# Mutations in a minibinder directed at RhaS

The target was the HTH-type transcriptional activator RhaS from Bacteroidota, or possibly one domain of it.

Target sequence: MRFYERQFITRSKSNWDVLTRFEHLLDEYFEGNVAERDGLPSVKFFADKLYLSSNYFGDMLKKETGKTPQEYIQEKVIEVAKDRISGTEDTVSQIAYSLGFQYPQHLCRLSKKRMGCTPNQYRTQMIS

Starting minibinder sequence: MSFREIVEEYKELLEKMLEAQKAGKLSDDDFAELENFYDKHDTEELDERIDKLEKENPPKSPEDAIKAEIRLSERILKELDELQ

The two are predicted to dock like this:
């Protein structure tokens, strides 16, 4: 059976397989219209998709990455925000709604916390 | 600038935004003012209070979010008055 070496390697690699699947689900959540339609994703949404309890998912992710699932999701949101700020002419409100924020000031607060500046400041720095 | 002054400025900004939202005129200029507010001030304590509010009572719409944050700002100012 082609899986024997994977099983012997296995708890760390199985956690890497879960992490890889989580990253794929997270990418998909923001690449399509799901975030705009359904809002910011919850930790429970991903845990359920991975067939894990939220506690196990949180413990695994912290072990493998040093981050809670919420921290990981917030970092992804900021990465996508940066890409849209630099790669489009979209307004701050358009970007916020496309990422699943119900209101743009939430993106501004998260941006200041994680980037040290607001979305428009980030765009200005990229142009200058 | 004191925490009180930061909260007062935020509340005034939100009240202006709420009136614009009700009139259907909330614009990118209004959000630019909001961004300038965050750029000028140390908002960490205010942001912690707002994050807690959102976790406990997720807003259902942009207007609900603005209204809830105005009410939070009023509560904070009342708390500060009681400490003085």

None of these binders was made or assayed; their structures and their effects on binding are computed predictions.

1. With lysine 60 changed to glutamine, the binder was predicted to bind the target about as readily as before. This loop residue only grazed the target's Gln102 in either form, so its positive charge appeared to matter little. The starting design was retained.

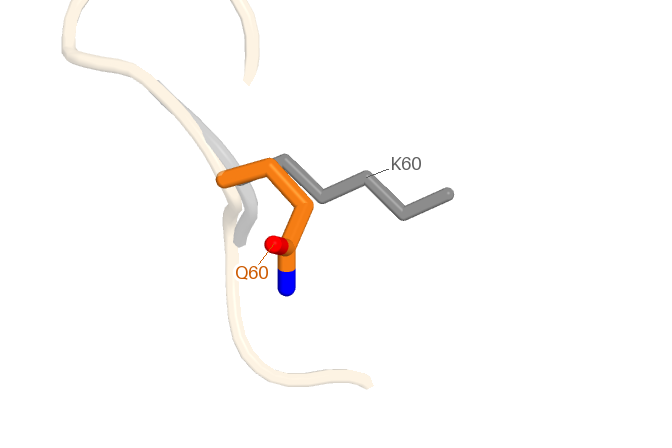
Lysine 60 to glutamine, with the old binder laid onto the new pose, the old side chain gray and the new one orange; target residues, blue in the close-ups, are too distant to be drawn here. These views use one predicted model apiece and draw its polar contacts as dashes; the discussion ignores those that don't recur across predictions.

2. When tyrosine 38 to tryptophan was introduced, the predicted verdict for binding was impairment. Tyr38, in the binder's helix 2, had rested against the target's Cys108, Arg109 and Lys112, with its backbone hydrogen-bonded to Lys112. The mutant could not be placed with confidence, so its contacts were unknown. The larger indole ring may have been too bulky, and tyrosine stayed.

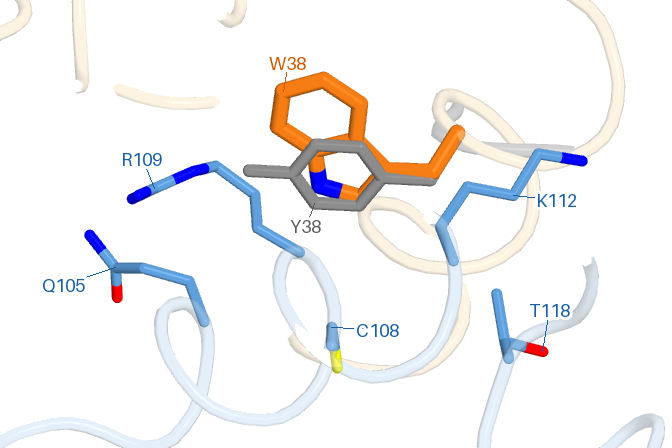
Tyrosine 38 to tryptophan, with the target's Gln105, Cys108, Arg109, Lys112 and Thr118.

3. Alanine 65 to glutamine was predicted to leave the binder about as potent as the best design so far. Ala65, in helix 4, lay against the target's Tyr103. Glutamine kept that contact and added a hydrogen bond to the tyrosine, perhaps one that merely replaced a bond to water. The mutation was not kept.

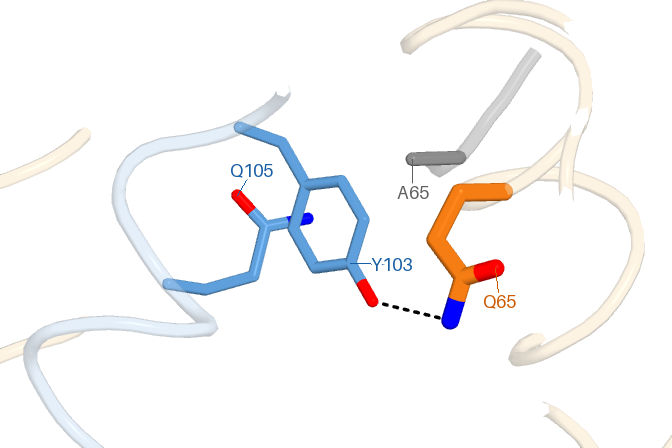
Alanine 65 to glutamine, with the target's Tyr103 and Gln105.

4. With glutamic acid 35 changed to glutamine, the binder was predicted to bind far more readily. Glu35, in helix 2, had fitted against the target's Val92, Thr118 and Asn120 and hydrogen-bonded to the Asn120 backbone. Glutamine preserved all this and formed a further hydrogen bond with Asn120. Nearby, the binder's Leu34 reached the target's Cys108, and its Asp39 bonded to the backbone of the target's Thr118. An amide can both donate and accept hydrogen bonds and costs less to shield from water than a carboxylate, which probably suited this uncharged site. The mutant became the best design so far.

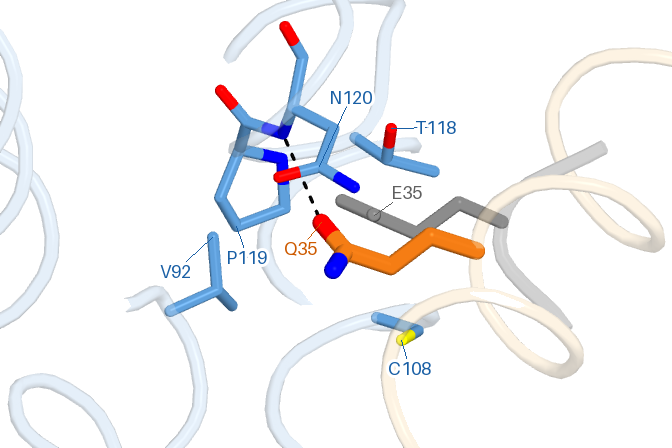
Glutamic acid 35 to glutamine, with the target's Val92, Cys108, Thr118, Pro119 and Asn120.

5. When alanine 65 to arginine was introduced, the predicted verdict was essentially no change in binding. Arginine still leaned on the target's Tyr103 but brought a positive charge near its Arg109. Elsewhere, the binder's Met17 and Phe31 gained contact with the target's Gln105, while its Leu34 left the target's Cys108. Any repulsion seemed small or offset, and alanine was retained.

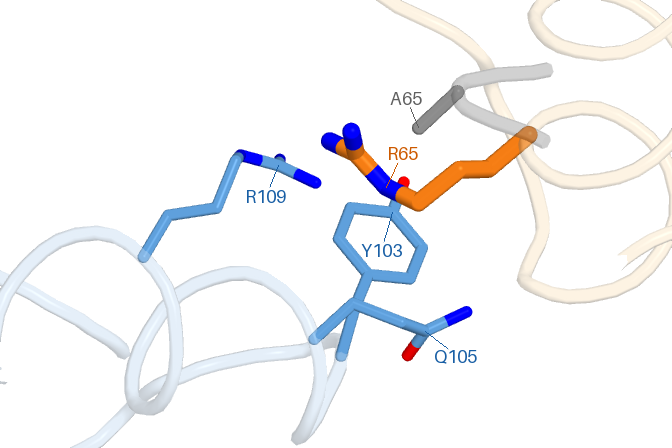
Alanine 65 to arginine, with the target's Tyr103, Gln105 and Arg109.

6. Aspartic acid 28 to asparagine left the binder's predicted potency about level with that of the best design so far. In helix 2, Asp28 had touched the target's Thr91 and hydrogen-bonded to it; asparagine kept the contact without the bond. Neither that bond nor the charge appeared essential. The mutation was set aside.

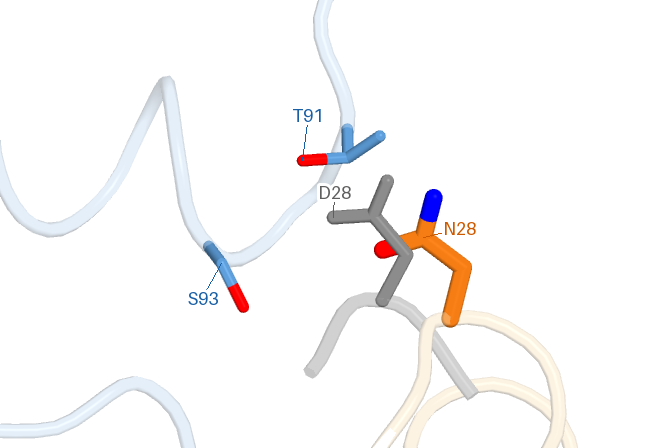
Aspartic acid 28 to asparagine, with the target's Thr91 and Ser93.

7. With leucine 34 changed to lysine, the binder was predicted to bind far less readily. Leu34, in helix 2, had covered the target's Pro104, Gln105 and Cys108, whereas lysine reached only Gln105. The binder's Gln35 also lost its added bond to the target's Asn120. A charged amine was probably a poor match for the nonpolar proline and cysteine, and new contacts from the binder's helix 3 did not compensate. Leucine stayed.

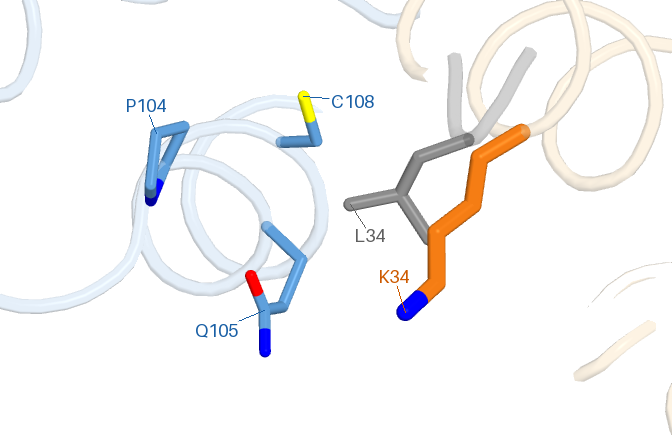
Leucine 34 to lysine, with the target's Pro104, Gln105 and Cys108.

8. When lysine 25 to arginine and alanine 65 to glutamic acid were introduced together, the predicted verdict was no appreciable change. The binder's loop residue Lys25 had made no lasting contact, while arginine lay against the target's Tyr97. Glu65 touched the target's Tyr103 as alanine had, and formed no salt bridge with Arg109. Position 65 again seemed tolerant, and neither mutation was kept.

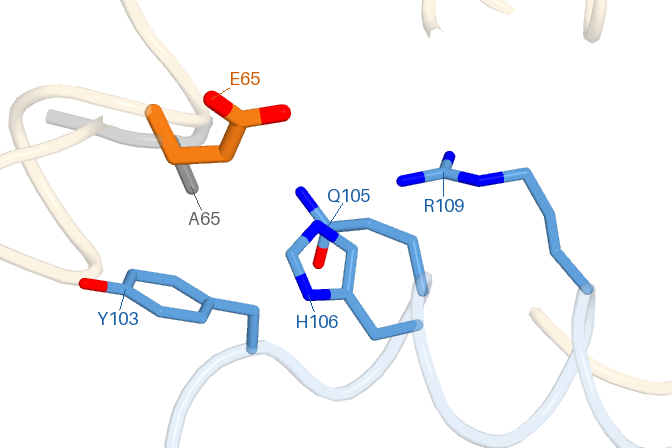
Alanine 65 to glutamic acid, with the target's Tyr103, Gln105, His106 and Arg109.

9. Leucine 14 to valine was predicted to leave the binder roughly as potent as the best design so far. Leu14, in helix 1, had only brushed the target's Gln105, and the shorter valine made no persistent contact. So marginal a contact was apparently dispensable. The mutation was not carried forward.

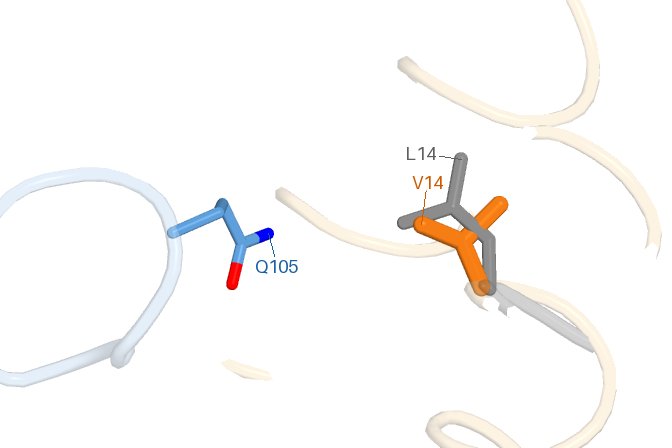
Leucine 14 to valine, with the target's Gln105.

10. With leucine 72 changed to valine, the binder was predicted to bind more readily. Neither side chain at this helix 4 position stayed in contact with the target, so direct contacts did not explain the gain. Elsewhere, the binder's Gln35 gained a hydrogen bond to the target's Thr118, its Tyr38 met the same threonine, and its Asp51 formed a salt bridge with the target's Arg109, although Leu34 lost touch with the target's Cys108. The smaller residue may have let the binder's helices settle differently. This mutant became the best design so far.

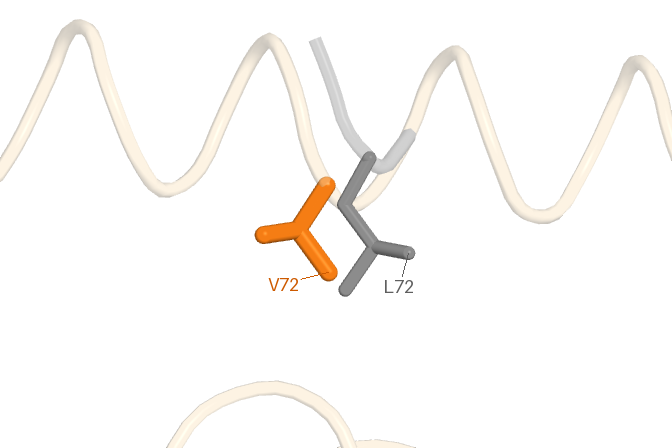
Leucine 72 to valine, with no target residue near enough to be drawn.

11. When glutamic acid 69 to glutamine was introduced, the predicted verdict was little or no change. Glu69, in helix 4, had touched the target's Gln105 and formed a salt bridge with Arg109; glutamine only skimmed these residues and Tyr103. Other acidic binder residues around that arginine may have made the bridge redundant. Glutamic acid was retained.

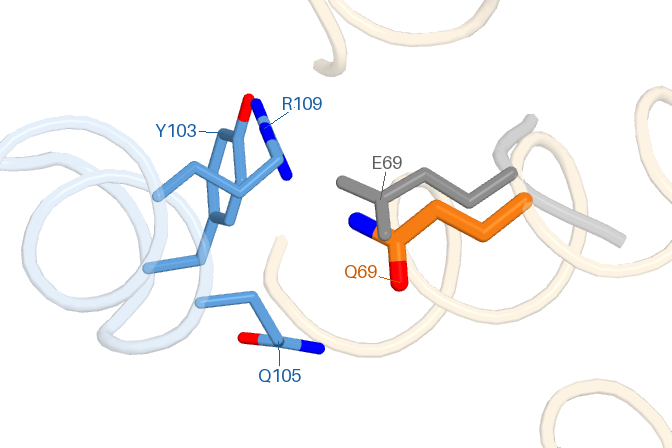
Glutamic acid 69 to glutamine, with the target's Tyr103, Gln105 and Arg109.

12. Alanine 32 to lysine and alanine 65 to arginine were together predicted to render the binder less potent than the best design so far. Ala32, in helix 2, had lightly touched the target's Asn120, and lysine made no stable contact. Arg65 lay against the target's Tyr103 and hydrogen-bonded to it, again near the like charge of Arg109. The binder's Asp28 and Phe31 lost contact with the target's Thr91 and Val92, respectively. Arg65 alone had been neutral, which cast suspicion on Lys32, but that was in an earlier design and the cause remained uncertain. Both were dropped.

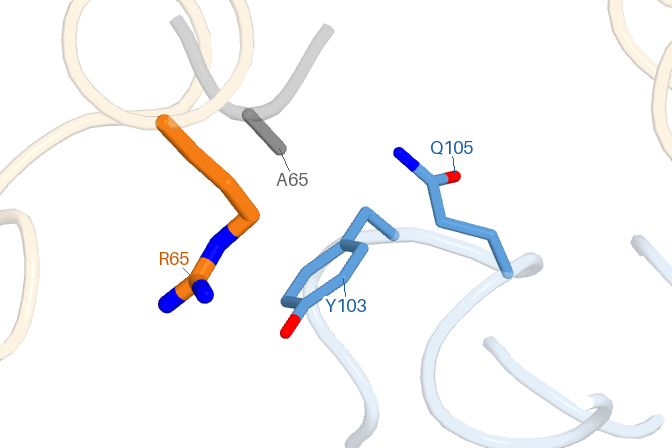
Alanine 65 to arginine, with the target's Tyr103 and Gln105.

13. With phenylalanine 31 changed to leucine and tyrosine 38 to leucine, the binder was predicted to bind more readily. Both sat in helix 2. Phe31 had touched the target's Val92 and Pro104, and leucine extended the contact to Gln105 and Cys108. Leu38 kept the tyrosine's contacts with the target's Cys108, Arg109 and Thr118, along with the backbone bond to Lys112. The binder's Asp47 also gained a salt bridge to the target's Arg109. Aliphatic side chains may have fitted this surface more closely than rigid rings, though neither mutation could be credited alone. The double mutant became the best design so far.

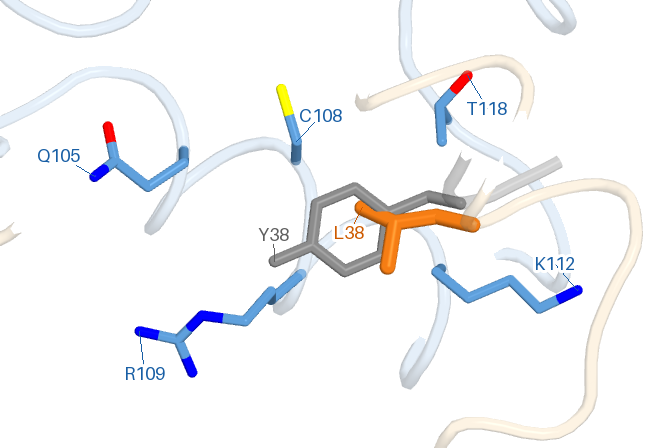
Tyrosine 38 to leucine, with the target's Gln105, Cys108, Arg109, Lys112 and Thr118.

14. When aspartic acid 51 to asparagine was introduced, the predicted verdict was no real change. This helix 3 residue exchanged a salt bridge with the target's Arg109 for a hydrogen bond to it. A neutral partner seemed sufficient while other acids surrounded the arginine. The mutation was not kept.

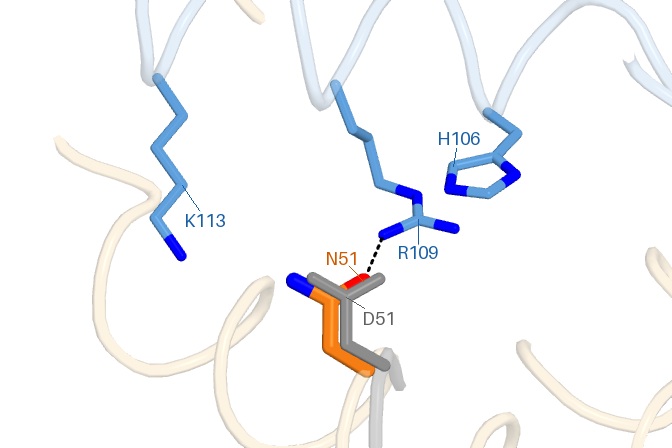
Aspartic acid 51 to asparagine, with the target's His106, Arg109 and Lys113.

15. Aspartic acid 39 to serine and aspartic acid 47 to glutamic acid together lowered the predicted potency relative to the best design so far. Asp39, in helix 2, had hydrogen-bonded to the backbone and side chain of the target's Thr118 and touched Gln121; the shorter serine kept only the Gln121 contact. In helix 3, Glu47 still lay against the target's Arg109, but its salt bridge moved to Lys112. The binder's Gln35 and Leu38 also loosened their hold on the target's Thr118. Losses around that threonine offered a plausible explanation, though the mutations were not separated. Both were discarded.

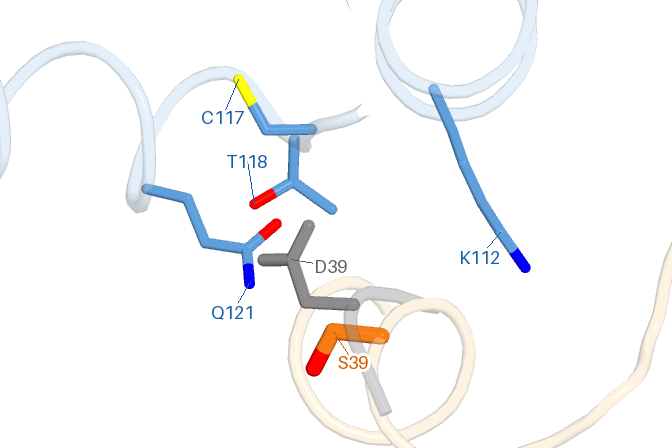
Aspartic acid 39 to serine, with the target's Lys112, Cys117, Thr118 and Gln121.

16. With aspartic acid 28 changed to glutamic acid and isoleucine 66 to threonine, the binder was predicted to bind much as before. The longer Glu28 stayed against the target's Thr91 and added hydrogen bonds to Ser93 and to the backbone of Val92 and Ser93. In helix 4, Thr66 hydrogen-bonded to the target's Gln105, which isoleucine had scarcely reached. The binder's Leu31, however, lost the target's Val92 and Cys108, so polar gains may have been offset by poorer nonpolar contact. Neither mutation was retained.

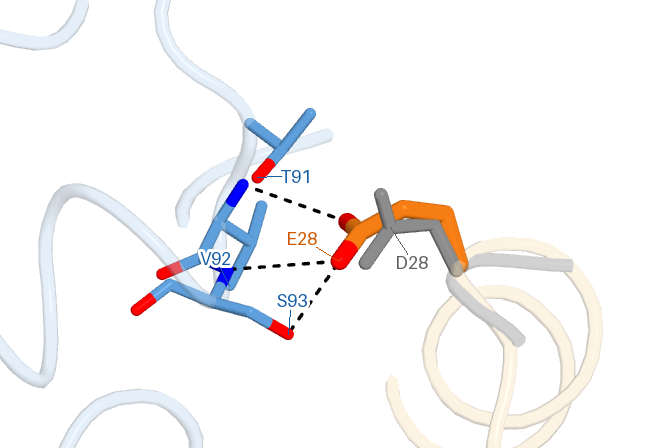
Aspartic acid 28 to glutamic acid, with the target's Thr91, Val92 and Ser93.

17. When glutamine 35 to asparagine and isoleucine 50 to tryptophan were introduced, the predicted verdict was severe impairment. Asparagine, one methylene shorter, still touched the target's Cys108, Thr118 and Asn120, but lost Val92 and the hydrogen bonds to Thr118 and the Asn120 backbone. In helix 3, Trp50 kept isoleucine's contact with the target's Arg109 and added Tyr103, while the binder's Asp51 lost its bridge to that arginine. The amide probably no longer reached its partners, although the bulky tryptophan may have shared the blame. Both were rejected.

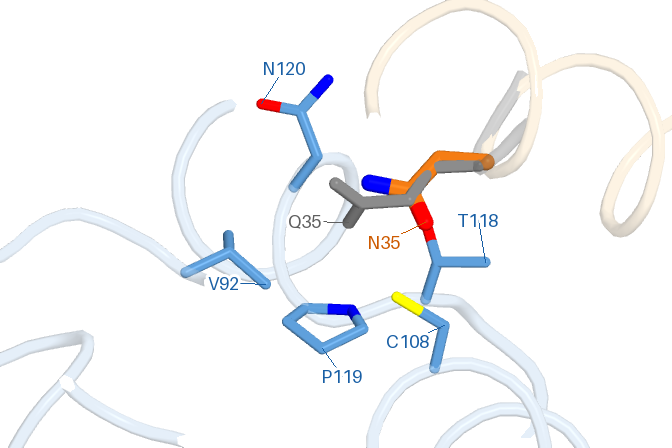
Glutamine 35 to asparagine, with the target's Val92, Cys108, Thr118, Pro119 and Asn120.

18. Leucine 38 to isoleucine and aspartic acid 51 to glutamic acid were together predicted to render the binder less potent than the best design so far. Ile38 touched the target's Lys112 and Thr118 but gave up Cys108, Arg109 and the backbone bond to Lys112. Glu51 paired with the target's Lys113 in place of Arg109, and the binder's Asp47 lost its bridge, and Ile50 its contact, with that arginine. Isoleucine's branch near the backbone may have fitted poorly, or the longer acid may have disturbed the group around Arg109. Neither mutation was kept.

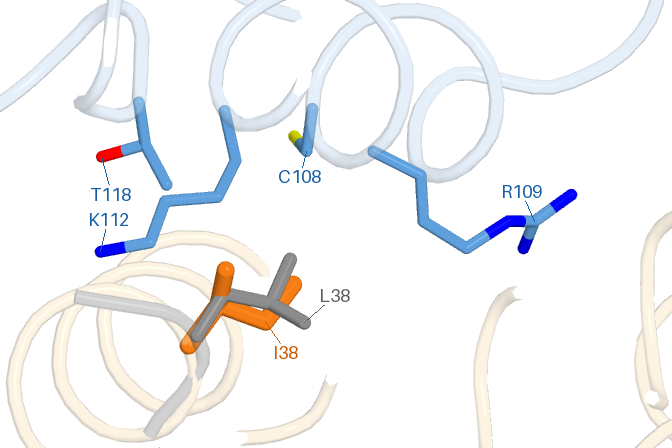
Leucine 38 to isoleucine, with the target's Cys108, Arg109, Lys112 and Thr118.

The best design overall came from mutant 13. It carried glutamic acid 35 to glutamine, leucine 72 to valine, phenylalanine 31 to leucine and tyrosine 38 to leucine. It was predicted to bind far better than the starting design, and its interface was modelled with confidence.

Final minibinder sequence: MSFREIVEEYKELLEKMLEAQKAGKLSDDDLAELQNFLDKHDTEELDERIDKLEKENPPKSPEDAIKAEIRVSERILKELDELQ

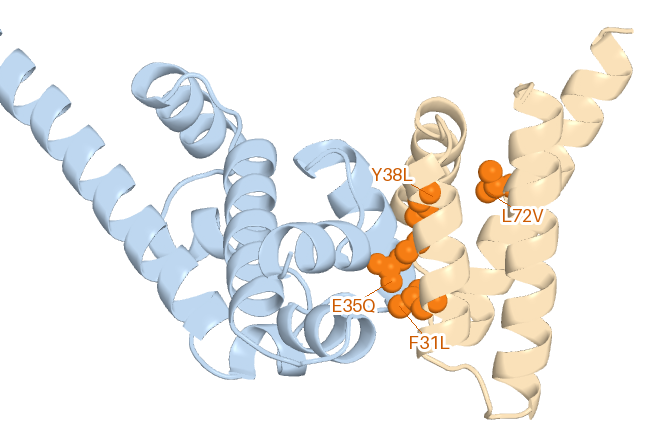
The whole final complex, with the target pale blue, the binder pale orange and the side chains that differ from the start as orange spheres.

The predictions favored an interface carried mainly by the binder's helix 2. They favored medium-sized nonpolar side chains, namely leucines, at binder positions 31, 34 and 38, together covering the target's Val92, Pro104, Gln105, Cys108 and the adjoining Arg109 and Thr118. The clearest preference was for glutamine at 35, neutral and long enough to hydrogen-bond to the target's Thr118 and Asn120 backbone. Aspartic acid at 39 appeared to support it by also bonding to Thr118.

Around the target's Arg109, the favored binder placed Ile50 and the acidic Asp47, Asp51, Glu54 and Glu69, although the charge at either 51 or 69 could be removed singly with little predicted cost. Valine was preferred to leucine at binder position 72, apparently for indirect reasons. Positions 14, 28, 60 and 65 were permissive, and extra hydrogen bonds at the margins brought no clear predicted gain.

The predictions argued against lysine at binder position 34, tryptophan at 38 and a return to the acid at 35. On the less certain evidence of double mutants, they also disfavored shortening residues 35 or 39, lysine at 32, isoleucine at 38, tryptophan at 50, and longer acids at 47 or 51 that paired with the target's lysines instead of Arg109.